# Side-chain swaps in an antibody Fv against a glyoxalase-family protein

The target was a glyoxalase/bleomycin resistance protein/dihydroxybiphenyl dioxygenase from Gigasporaceae.

Target sequence: MSQQPALGSIHHFYISVSDYEKSVEFYDSFLPKLGQFGINRAKEEYKDIKHIKYAVGYHHLAWNATSKEEVDKFYEFLVDKNYKILDAPKDYNYAPVYYAVFWEDPDGIKLELCYAPFPYESENKQE

Starting Fv, with the heavy chain (HC) and light chain (LC) each numbered sequentially: VH: EVQLQQSGPELVKPGASVKISCKASGYTFGDEDMNWVKQSHGKNLEWIGLINLQNGETRYNQKFKGKATLTVDKSSRTAYMELLSLTSEDSAVYYCARSTPKSLVLRVWGAGTTVTVSS VL: DIQMTQTTSSLSASLGDRVTISCRASQDIGTRLHWYQQKPDGTVNLLIFYADWLRSGVPSRFSGSGSGTDYSLTISNLEQEDIATYFCQQSKTLPVTFGGGTKLEIK

Predicted complex (target, then binder):
């Protein structure tokens, strides 16, 4: 029998941000507990380098919603905060049920809230 | 922030028609629905319908079909409501209110336009 | 059409009081319930969207609760500027509909 490593779940994930205080305020507005997600100030020599969407590296981060209503309710929150919304709520063909909204953080990092009660399937593509 | 500017008060005779306007200004994300709401006797609110400011699509409360016609000047982001065959029952304050599509949360309201129908 | 009922049409309270305004839907509307304040001059402001989310800039003394068919708007520490009529509105189905309003007066 062949042996291969089996990693556990993700312990934590950090992003580097240009304006720490602004990003903390932004994420605190919808993440009451950061948990495995963390925020670090970018080093001084890199603070002016912006995230480039769809370039090699970080693509986007998604959270689970428990219903389409929660996605719609969160969309209204994004409107209320005047955050930059990339795509208003709609259905996607990634799975039998996939309903999502997309927005940006202060550094242009792509974010998503999705209602997808079926498991994510590896043959589906995401933007 | 979005602001809504409504046209001034109207005094009209029964049987006439009136056209009132609502201009949206300021930046907004995406499409906009302009809703119209009637307030009778300073209390009862009734939704008349909406028009999408970008594509002109309308939805009407069945109660107001044949009474109200919604149009838009897309370039100026100005919505219009025409009320036909006016009677005393049409005397009211008419509000425009802006929502994003699919939400129907009336986030921004105009100051209202008073329409008085008197013989 | 979904009927929205605010059984209390008028309410009188003292400065500093806590008041609760009720709204009932004729059928399940989930959390698609919004609260508006209409000042005596006719100005209308959104206070709360989706039952319990406070609009940015609205004082924290306002809060909302409920789901399904029964909803409440609570105002703690009443202030003079809270003199207004309060309306609930459902957005579950078209036509959207409003409660009859609850006029709040401070004695």

All structures and binding outcomes described here came from computation, and none was measured.

## Step 1: LC F49G

The swap LC F49G, in the framework beside CDR-L2, was expected to reduce affinity relative to the starting design. The phenylalanine had rested against E76, F77 and D80 on a target helix, whereas glycine made no lasting contact.

LC W53 reached target E76 and D80 but left F74, LC R32 gained a salt bridge to target E69, and LC Y50 lost a backbone hydrogen bond with target K73. These adjustments apparently could not replace the surface the ring had covered. The starting design remained the incumbent, the best design so far.

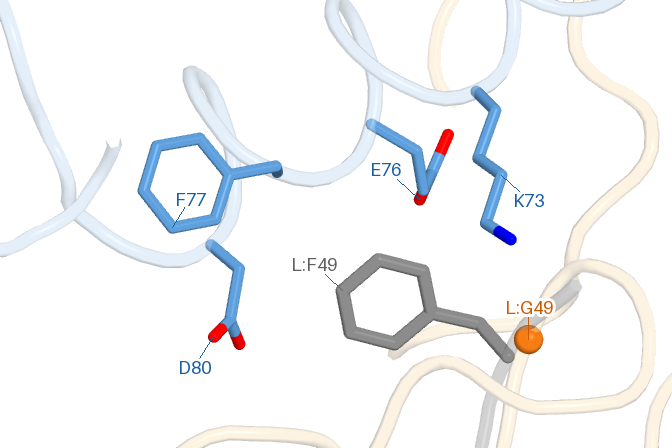
LC F49G beside target K73, E76, F77 and D80, with the old side chain in gray, the new one in orange and target residues in blue. Throughout, dashed lines are the polar contacts of just the one model drawn; a bond that most other predictions lack is treated as absent in the text.

## Step 2: HC S103K

Computed binding went down with HC S103K in CDR-H3. The serine had hydrogen-bonded to target E76. Lysine stretched elsewhere, lying against target D72, Y75 and P89, forming a salt bridge with D72 and hydrogen-bonding to Y99. HC T100 picked up a hydrogen bond to target E76.

The extra contacts did not account for the result. Possibly a long, flexible, charged side chain cost more to confine here than its interactions repaid. The incumbent kept serine.

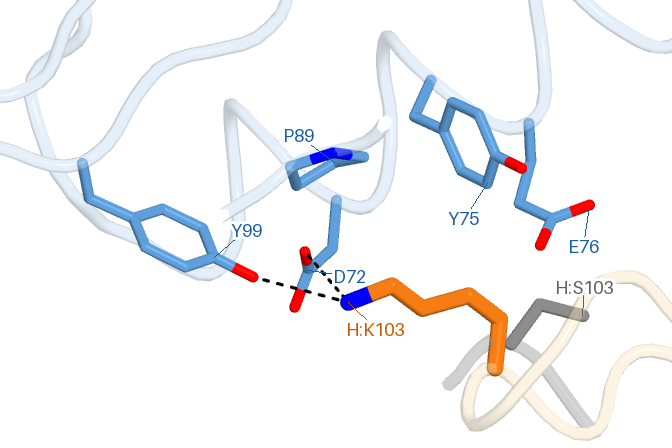
HC S103K with target D72, Y75, E76, P89 and Y99.

## Step 3: HC K102V

One position earlier in CDR-H3, HC K102V brought a predicted gain. The lysine had only grazed target P89, while valine nestled against D72 and Y75 on the helix and P89 in a nearby loop. In addition, HC T100 hydrogen-bonded to target E76, HC S103 settled against that glutamate, and LC R32 formed a salt bridge with target E69.

Tyrosine and proline rings offer nonpolar surface, which a compact hydrophobic side chain can cover without burying a charge. That match probably helped seat the loop. HC K102V was carried forward in the new incumbent.

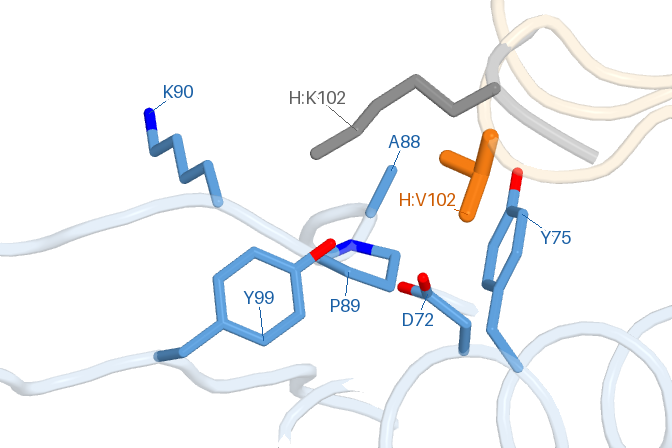
HC K102V with target D72, Y75, A88, P89, K90 and Y99.

## Step 4: HC P101T

HC P101T was predicted to be tolerated, ranking about level with the incumbent. Neither proline nor threonine held a contact with the target from this CDR-H3 position. Proline restricts the backbone, but the loop did not seem to depend on that restraint. With no clear advantage, the swap was not adopted.

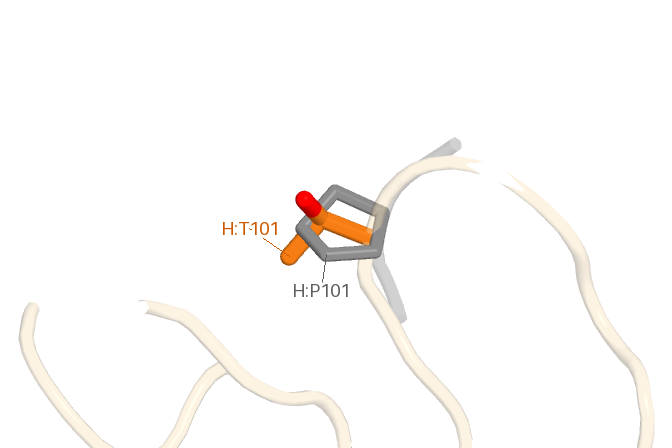
HC P101T, with no target residue near enough to be drawn.

## Step 5: HC S103L

A large predicted loss followed HC S103L. Leucine lay against target E76, as serine did in the incumbent, but the interface around it loosened. HC V102 let go of target P89, HC V105 left target E76, and LC T31 lost its backbone hydrogen bond with target E69.

Leucine is bulkier than serine and offers a carboxylate no polar partner. Together with the lysine result, the spread of these losses suggested that a larger side chain disturbed how CDR-H3 sat on the helix. Serine stayed.

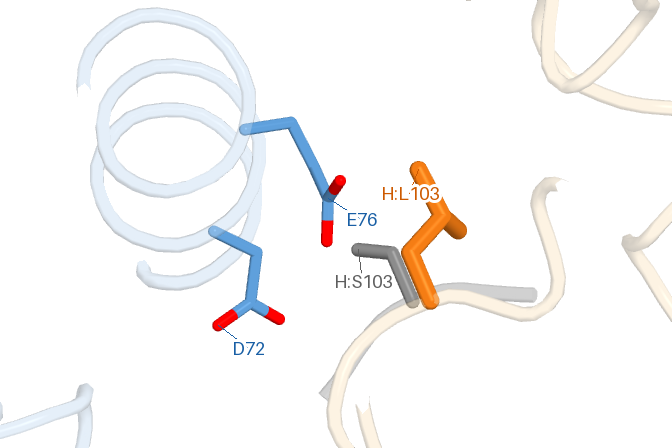
HC S103L beside target D72 and E76.

## Step 6: HC F29Q

In CDR-H1, HC F29Q was expected to enhance affinity. The phenylalanine had leaned on target Y75 and I85. Glutamine gave up Y75, stayed against I85, and hydrogen-bonded to the backbone of Y83 and I85 in the loop after the helix. HC S103 also gained a backbone hydrogen bond with target E76.

Loops often leave backbone groups free for hydrogen bonding. An amide can pair with them and a phenyl ring cannot, which was the likely source of the benefit. The incumbent now carried HC F29Q and HC K102V.

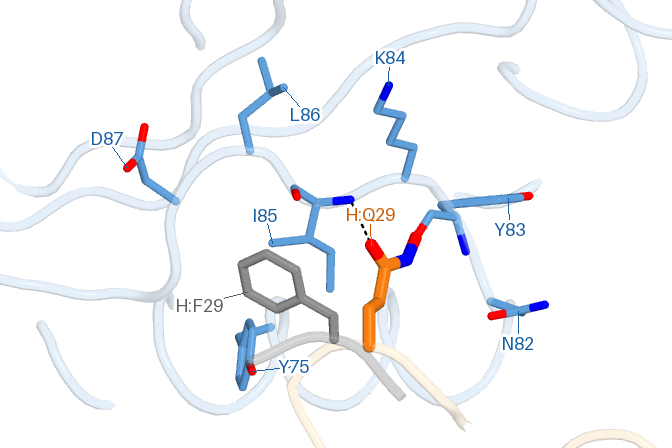
HC F29Q with target Y75 and the stretch from N82 to D87.

## Step 7: HC R107N

HC R107N, in CDR-H3, was inferior to the incumbent by the score. The arginine had formed salt bridges with target E76 and D80, hydrogen-bonded to the E76 backbone, and lain along E76, V79 and D80. Asparagine merely brushed E76 and V79.

Acidic residues four apart sit on the same face of a helix, where a long cationic side chain can engage them together. Asparagine presumably lacked both the reach and the charge, and it was not kept.

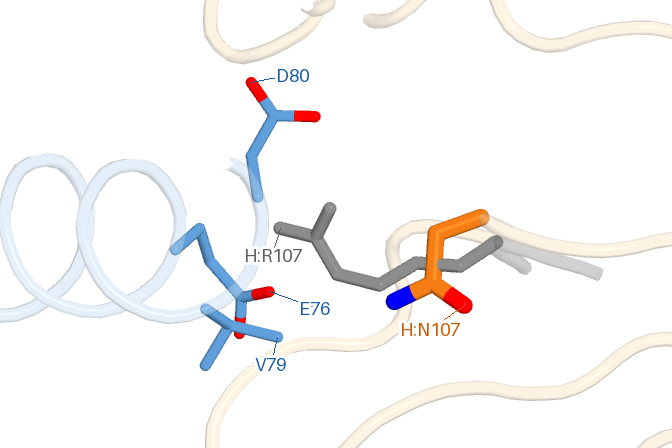
HC R107N facing target E76, V79 and D80.

## Step 8: HC R107H

Histidine at the same position, HC R107H, was predicted to be damaging. It made a hydrogen bond to target E76, but the salt bridges and the contacts with V79 and D80 disappeared. Histidine is shorter than arginine and mostly uncharged at neutral pH, so it appeared to supply only a small part of what arginine had provided. The incumbent stood.

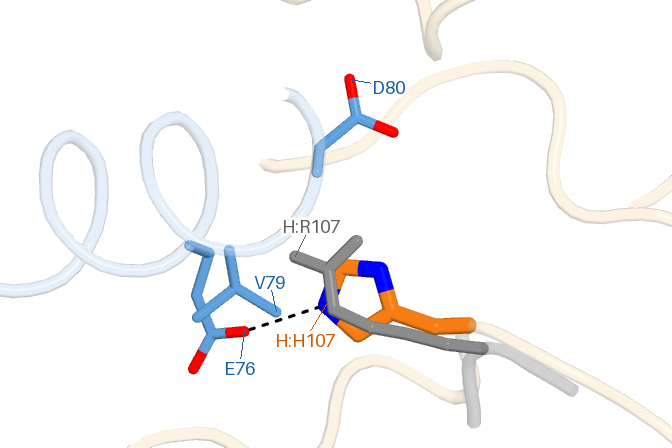
HC R107H facing target E76, V79 and D80.

## Step 9: HC R107G

With HC R107G, computed binding fell below that of the incumbent. Glycine held no contact with the target, leaving E76, V79 and D80 without their arginine partner. Asparagine, histidine and glycine all lost the salt bridges, which pointed to length combined with positive charge as the useful property. Arginine was retained.

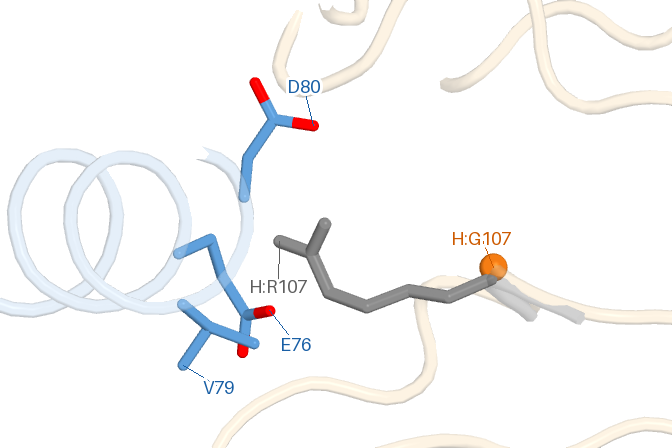
HC R107G facing target E76, V79 and D80.

## Step 10: HC V102Y

HC V102Y was expected to reduce affinity sharply. Valine had fitted against target D72, Y75 and P89. Tyrosine kept Y75 and P89 but exchanged D72 for A88, in the target loop. HC S103 lost its backbone hydrogen bond with target E76, and LC R32 lost its salt bridge to target E69.

The ring may have been too large to sit there without shifting its neighbours. Valine had now outranked both lysine and tyrosine, suggesting a preference for a compact nonpolar group, and it remained in place.

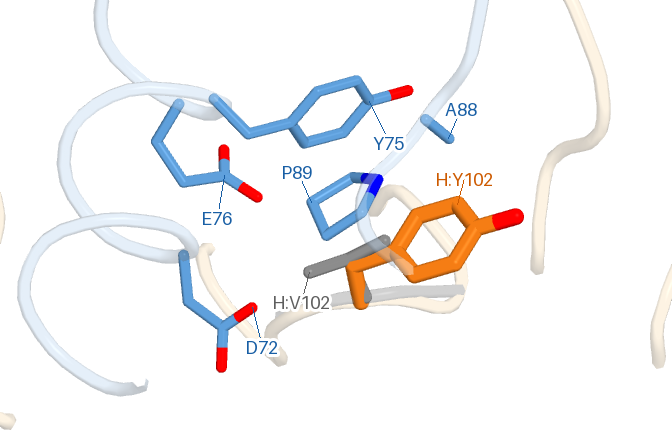
HC V102Y among target D72, Y75, E76, A88 and P89.

## Step 11: HC S103Y

By the score, HC S103Y was far inferior. In the incumbent, serine sat against target E76 and hydrogen-bonded to it through both side chain and backbone. The tyrosine variant could not be placed on the target with confidence, so its contacts could not be interpreted.

Tyrosine also has a hydroxyl, but carries it at the far end of a rigid ring. Crowding was a plausible explanation, since lysine and leucine were also larger than serine and also ranked lower. The swap was dropped.

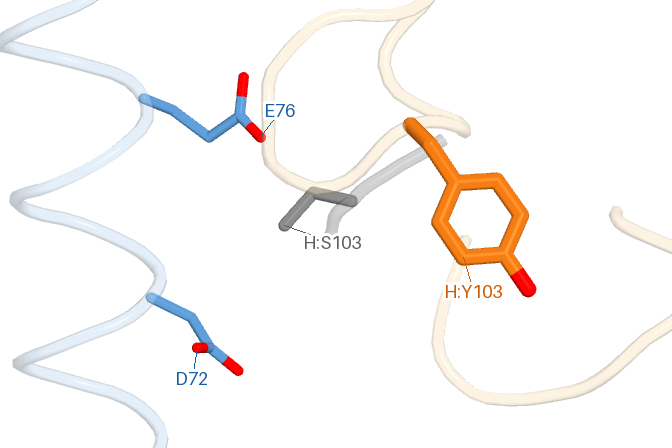
HC S103Y, laid onto the earlier design's pose, beside target D72 and E76.

## Step 12: HC V105A

Shortening a CDR-H3 side chain with HC V105A gave a predicted loss. Valine had rested on target E76, and alanine no longer reached it. HC T100 came against target E76 and LC R55 formed a salt bridge with target D80, but HC V102 slipped off target P89.

Glutamate has a nonpolar stem that a hydrophobic neighbour can cover. Valine probably did this while helping to brace the loop, and the incumbent kept it.

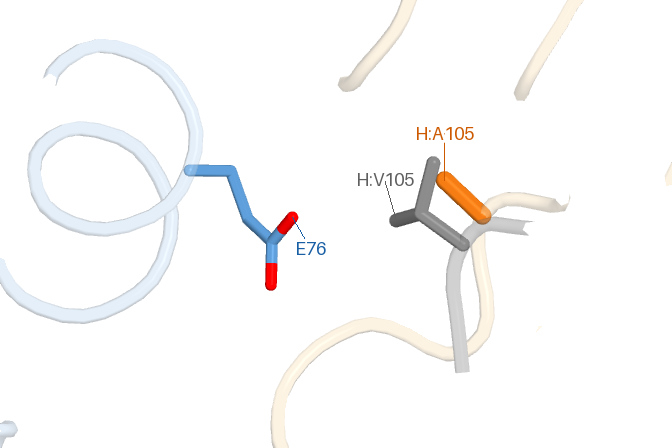
HC V105A beside target E76.

## Step 13: LC T31L

The CDR-L1 swap LC T31L was predicted to be damaging. Threonine had hydrogen-bonded to target E69, near the start of the helix, through both its side chain and the backbone. Leucine made no sustained contact.

The missing hydroxyl explained the lost side-chain bond, and the loss of the backbone bond hinted that this hydroxyl had also held the loop close. Threonine was retained.

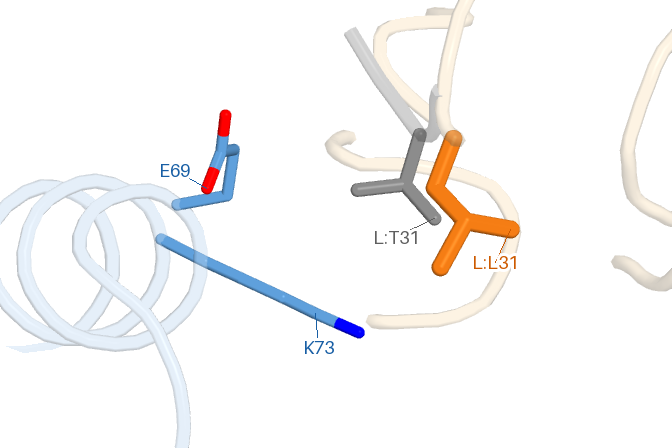
LC T31L near target E69 and K73.

## Step 14: LC T31H

Computed binding dropped when LC T31H put a larger polar residue at that position. Histidine scarcely met target E69 and reproduced none of the threonine's hydrogen bonds. Next door, LC R32 lost its salt bridge to the same glutamate.

Polarity alone was therefore not enough. The leucine and histidine results both fitted a need for a short hydrogen-bond donor near the backbone. The incumbent was unchanged.

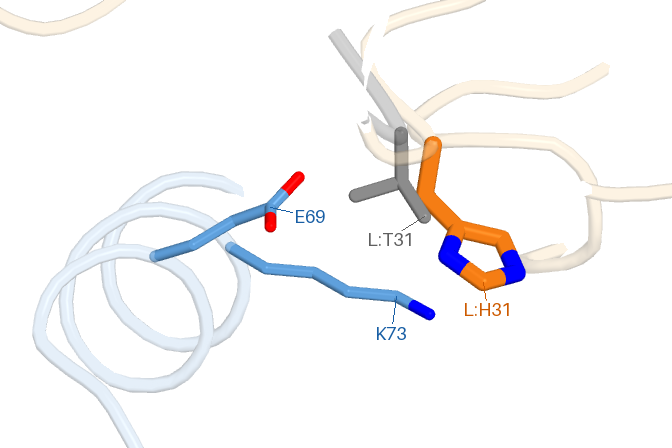
LC T31H near target E69 and K73.

## Step 15: LC D52W

In CDR-L2, LC D52W was expected to reduce affinity. Aspartate had formed a salt bridge with target K73, whereas tryptophan simply lay against the lysine. Backbone hydrogen bonds were also lost between LC T31 and target E69 and between LC Y50 and target K73.

Target K73 is a positive residue on a largely acidic helix face. An indole apparently compensated poorly for the missing counter-charge, and its bulk may have displaced nearby residues. Aspartate stayed.

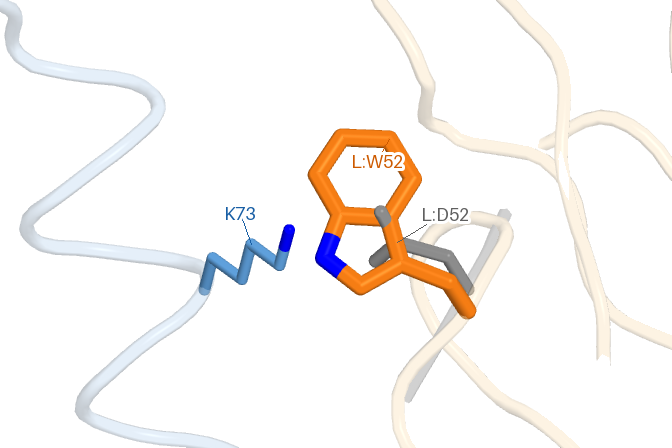
LC D52W beside target K73.

## Step 16: LC F49A

The framework swap LC F49A was inferior by the score. Alanine had no stable contact in place of the ring's packing against target E76, F77 and D80. LC W53 moved from target K73 toward E76 and D80, and LC Y50 reached target E69. Across the interface, HC Q29 lost its hydrogen bond to the backbone of target Y83, and HC S103 its backbone bond with target E76.

As with glycine, a small residue seemed to leave a gap that the neighbours could not make good. Phenylalanine was kept.

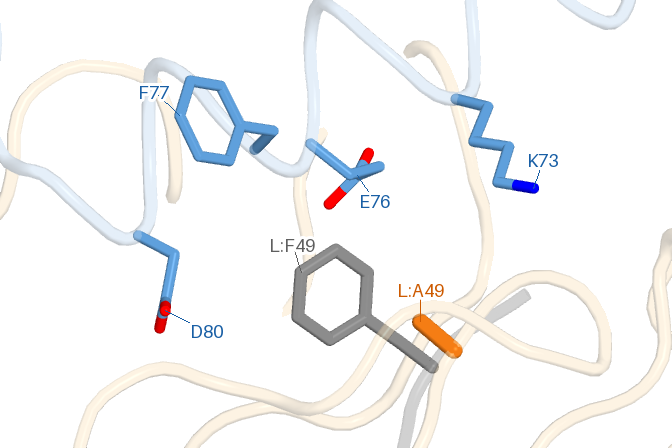
LC F49A with target K73, E76, F77 and D80.

## Step 17: LC W53L

LC W53L, in CDR-L2, was predicted to be advantageous. Tryptophan had pressed against target K73, F74 and F77, while leucine touched only K73. No new interaction appeared elsewhere, so the contacts did not explain the gain. The smaller side chain may have fitted more easily beside the helix, but that remained conjecture. The swap joined the incumbent.

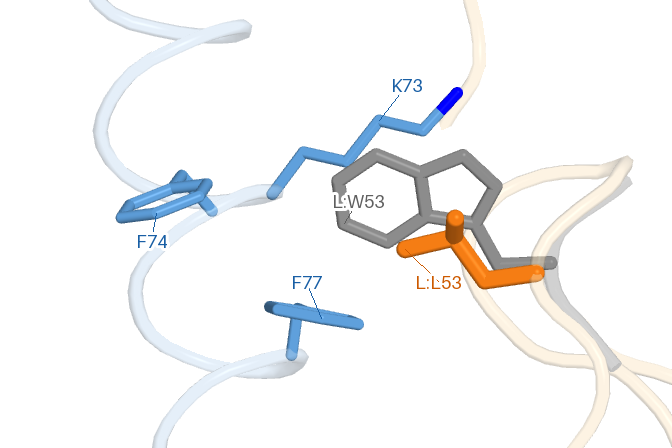
LC W53L with target K73, F74 and F77.

## The resulting design

The best design overall combined HC F29Q, HC K102V and LC W53L. Its computed binding was far above that of the starting design, and its interface was predicted with confidence.

Final sequence: VH: EVQLQQSGPELVKPGASVKISCKASGYTQGDEDMNWVKQSHGKNLEWIGLINLQNGETRYNQKFKGKATLTVDKSSRTAYMELLSLTSEDSAVYYCARSTPVSLVLRVWGAGTTVTVSS VL: DIQMTQTTSSLSASLGDRVTISCRASQDIGTRLHWYQQKPDGTVNLLIFYADLLRSGVPSRFSGSGSGTDYSLTISNLEQEDIATYFCQQSKTLPVTFGGGTKLEIK

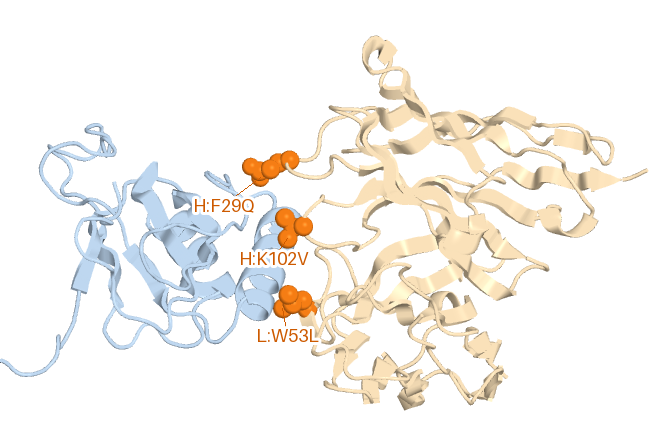
The whole final complex, with the target in pale blue, the binder in pale orange and the side chains that differ from the start as orange spheres.

## What the predictions favored for this target

The modelled interface centred on the target helix running from E69 to D80, with E76 as its hub. Around that glutamate, the predictions favored a small serine at HC 103, valine at HC 105, and a long, positive arginine at HC 107 that also reached target D80. Beside the helix, they favored a compact hydrophobic residue at HC 102 against target Y75 and P89, and an amide at HC 29 for the backbone of target Y83 and I85.

On the light chain, they favored a short hydroxyl at LC 31 for target E69, a carboxylate at LC 52 for target K73, and a phenyl ring at LC 49 over target E76, F77 and D80. Leucine was preferred to tryptophan at LC 53. HC T100 and LC R32, Y50 and S56 also contacted the helix but were never swapped, so their preferences remained untested.

The predictions weighed against enlarging HC 103 or LC 31, placing a bulky ring at HC 102, trimming HC 105 or LC 49, and removing the charge at HC 107 or LC 52. Throughout, they tended to favor side chains matched to their site in size and chemistry over those that simply touched more of the target.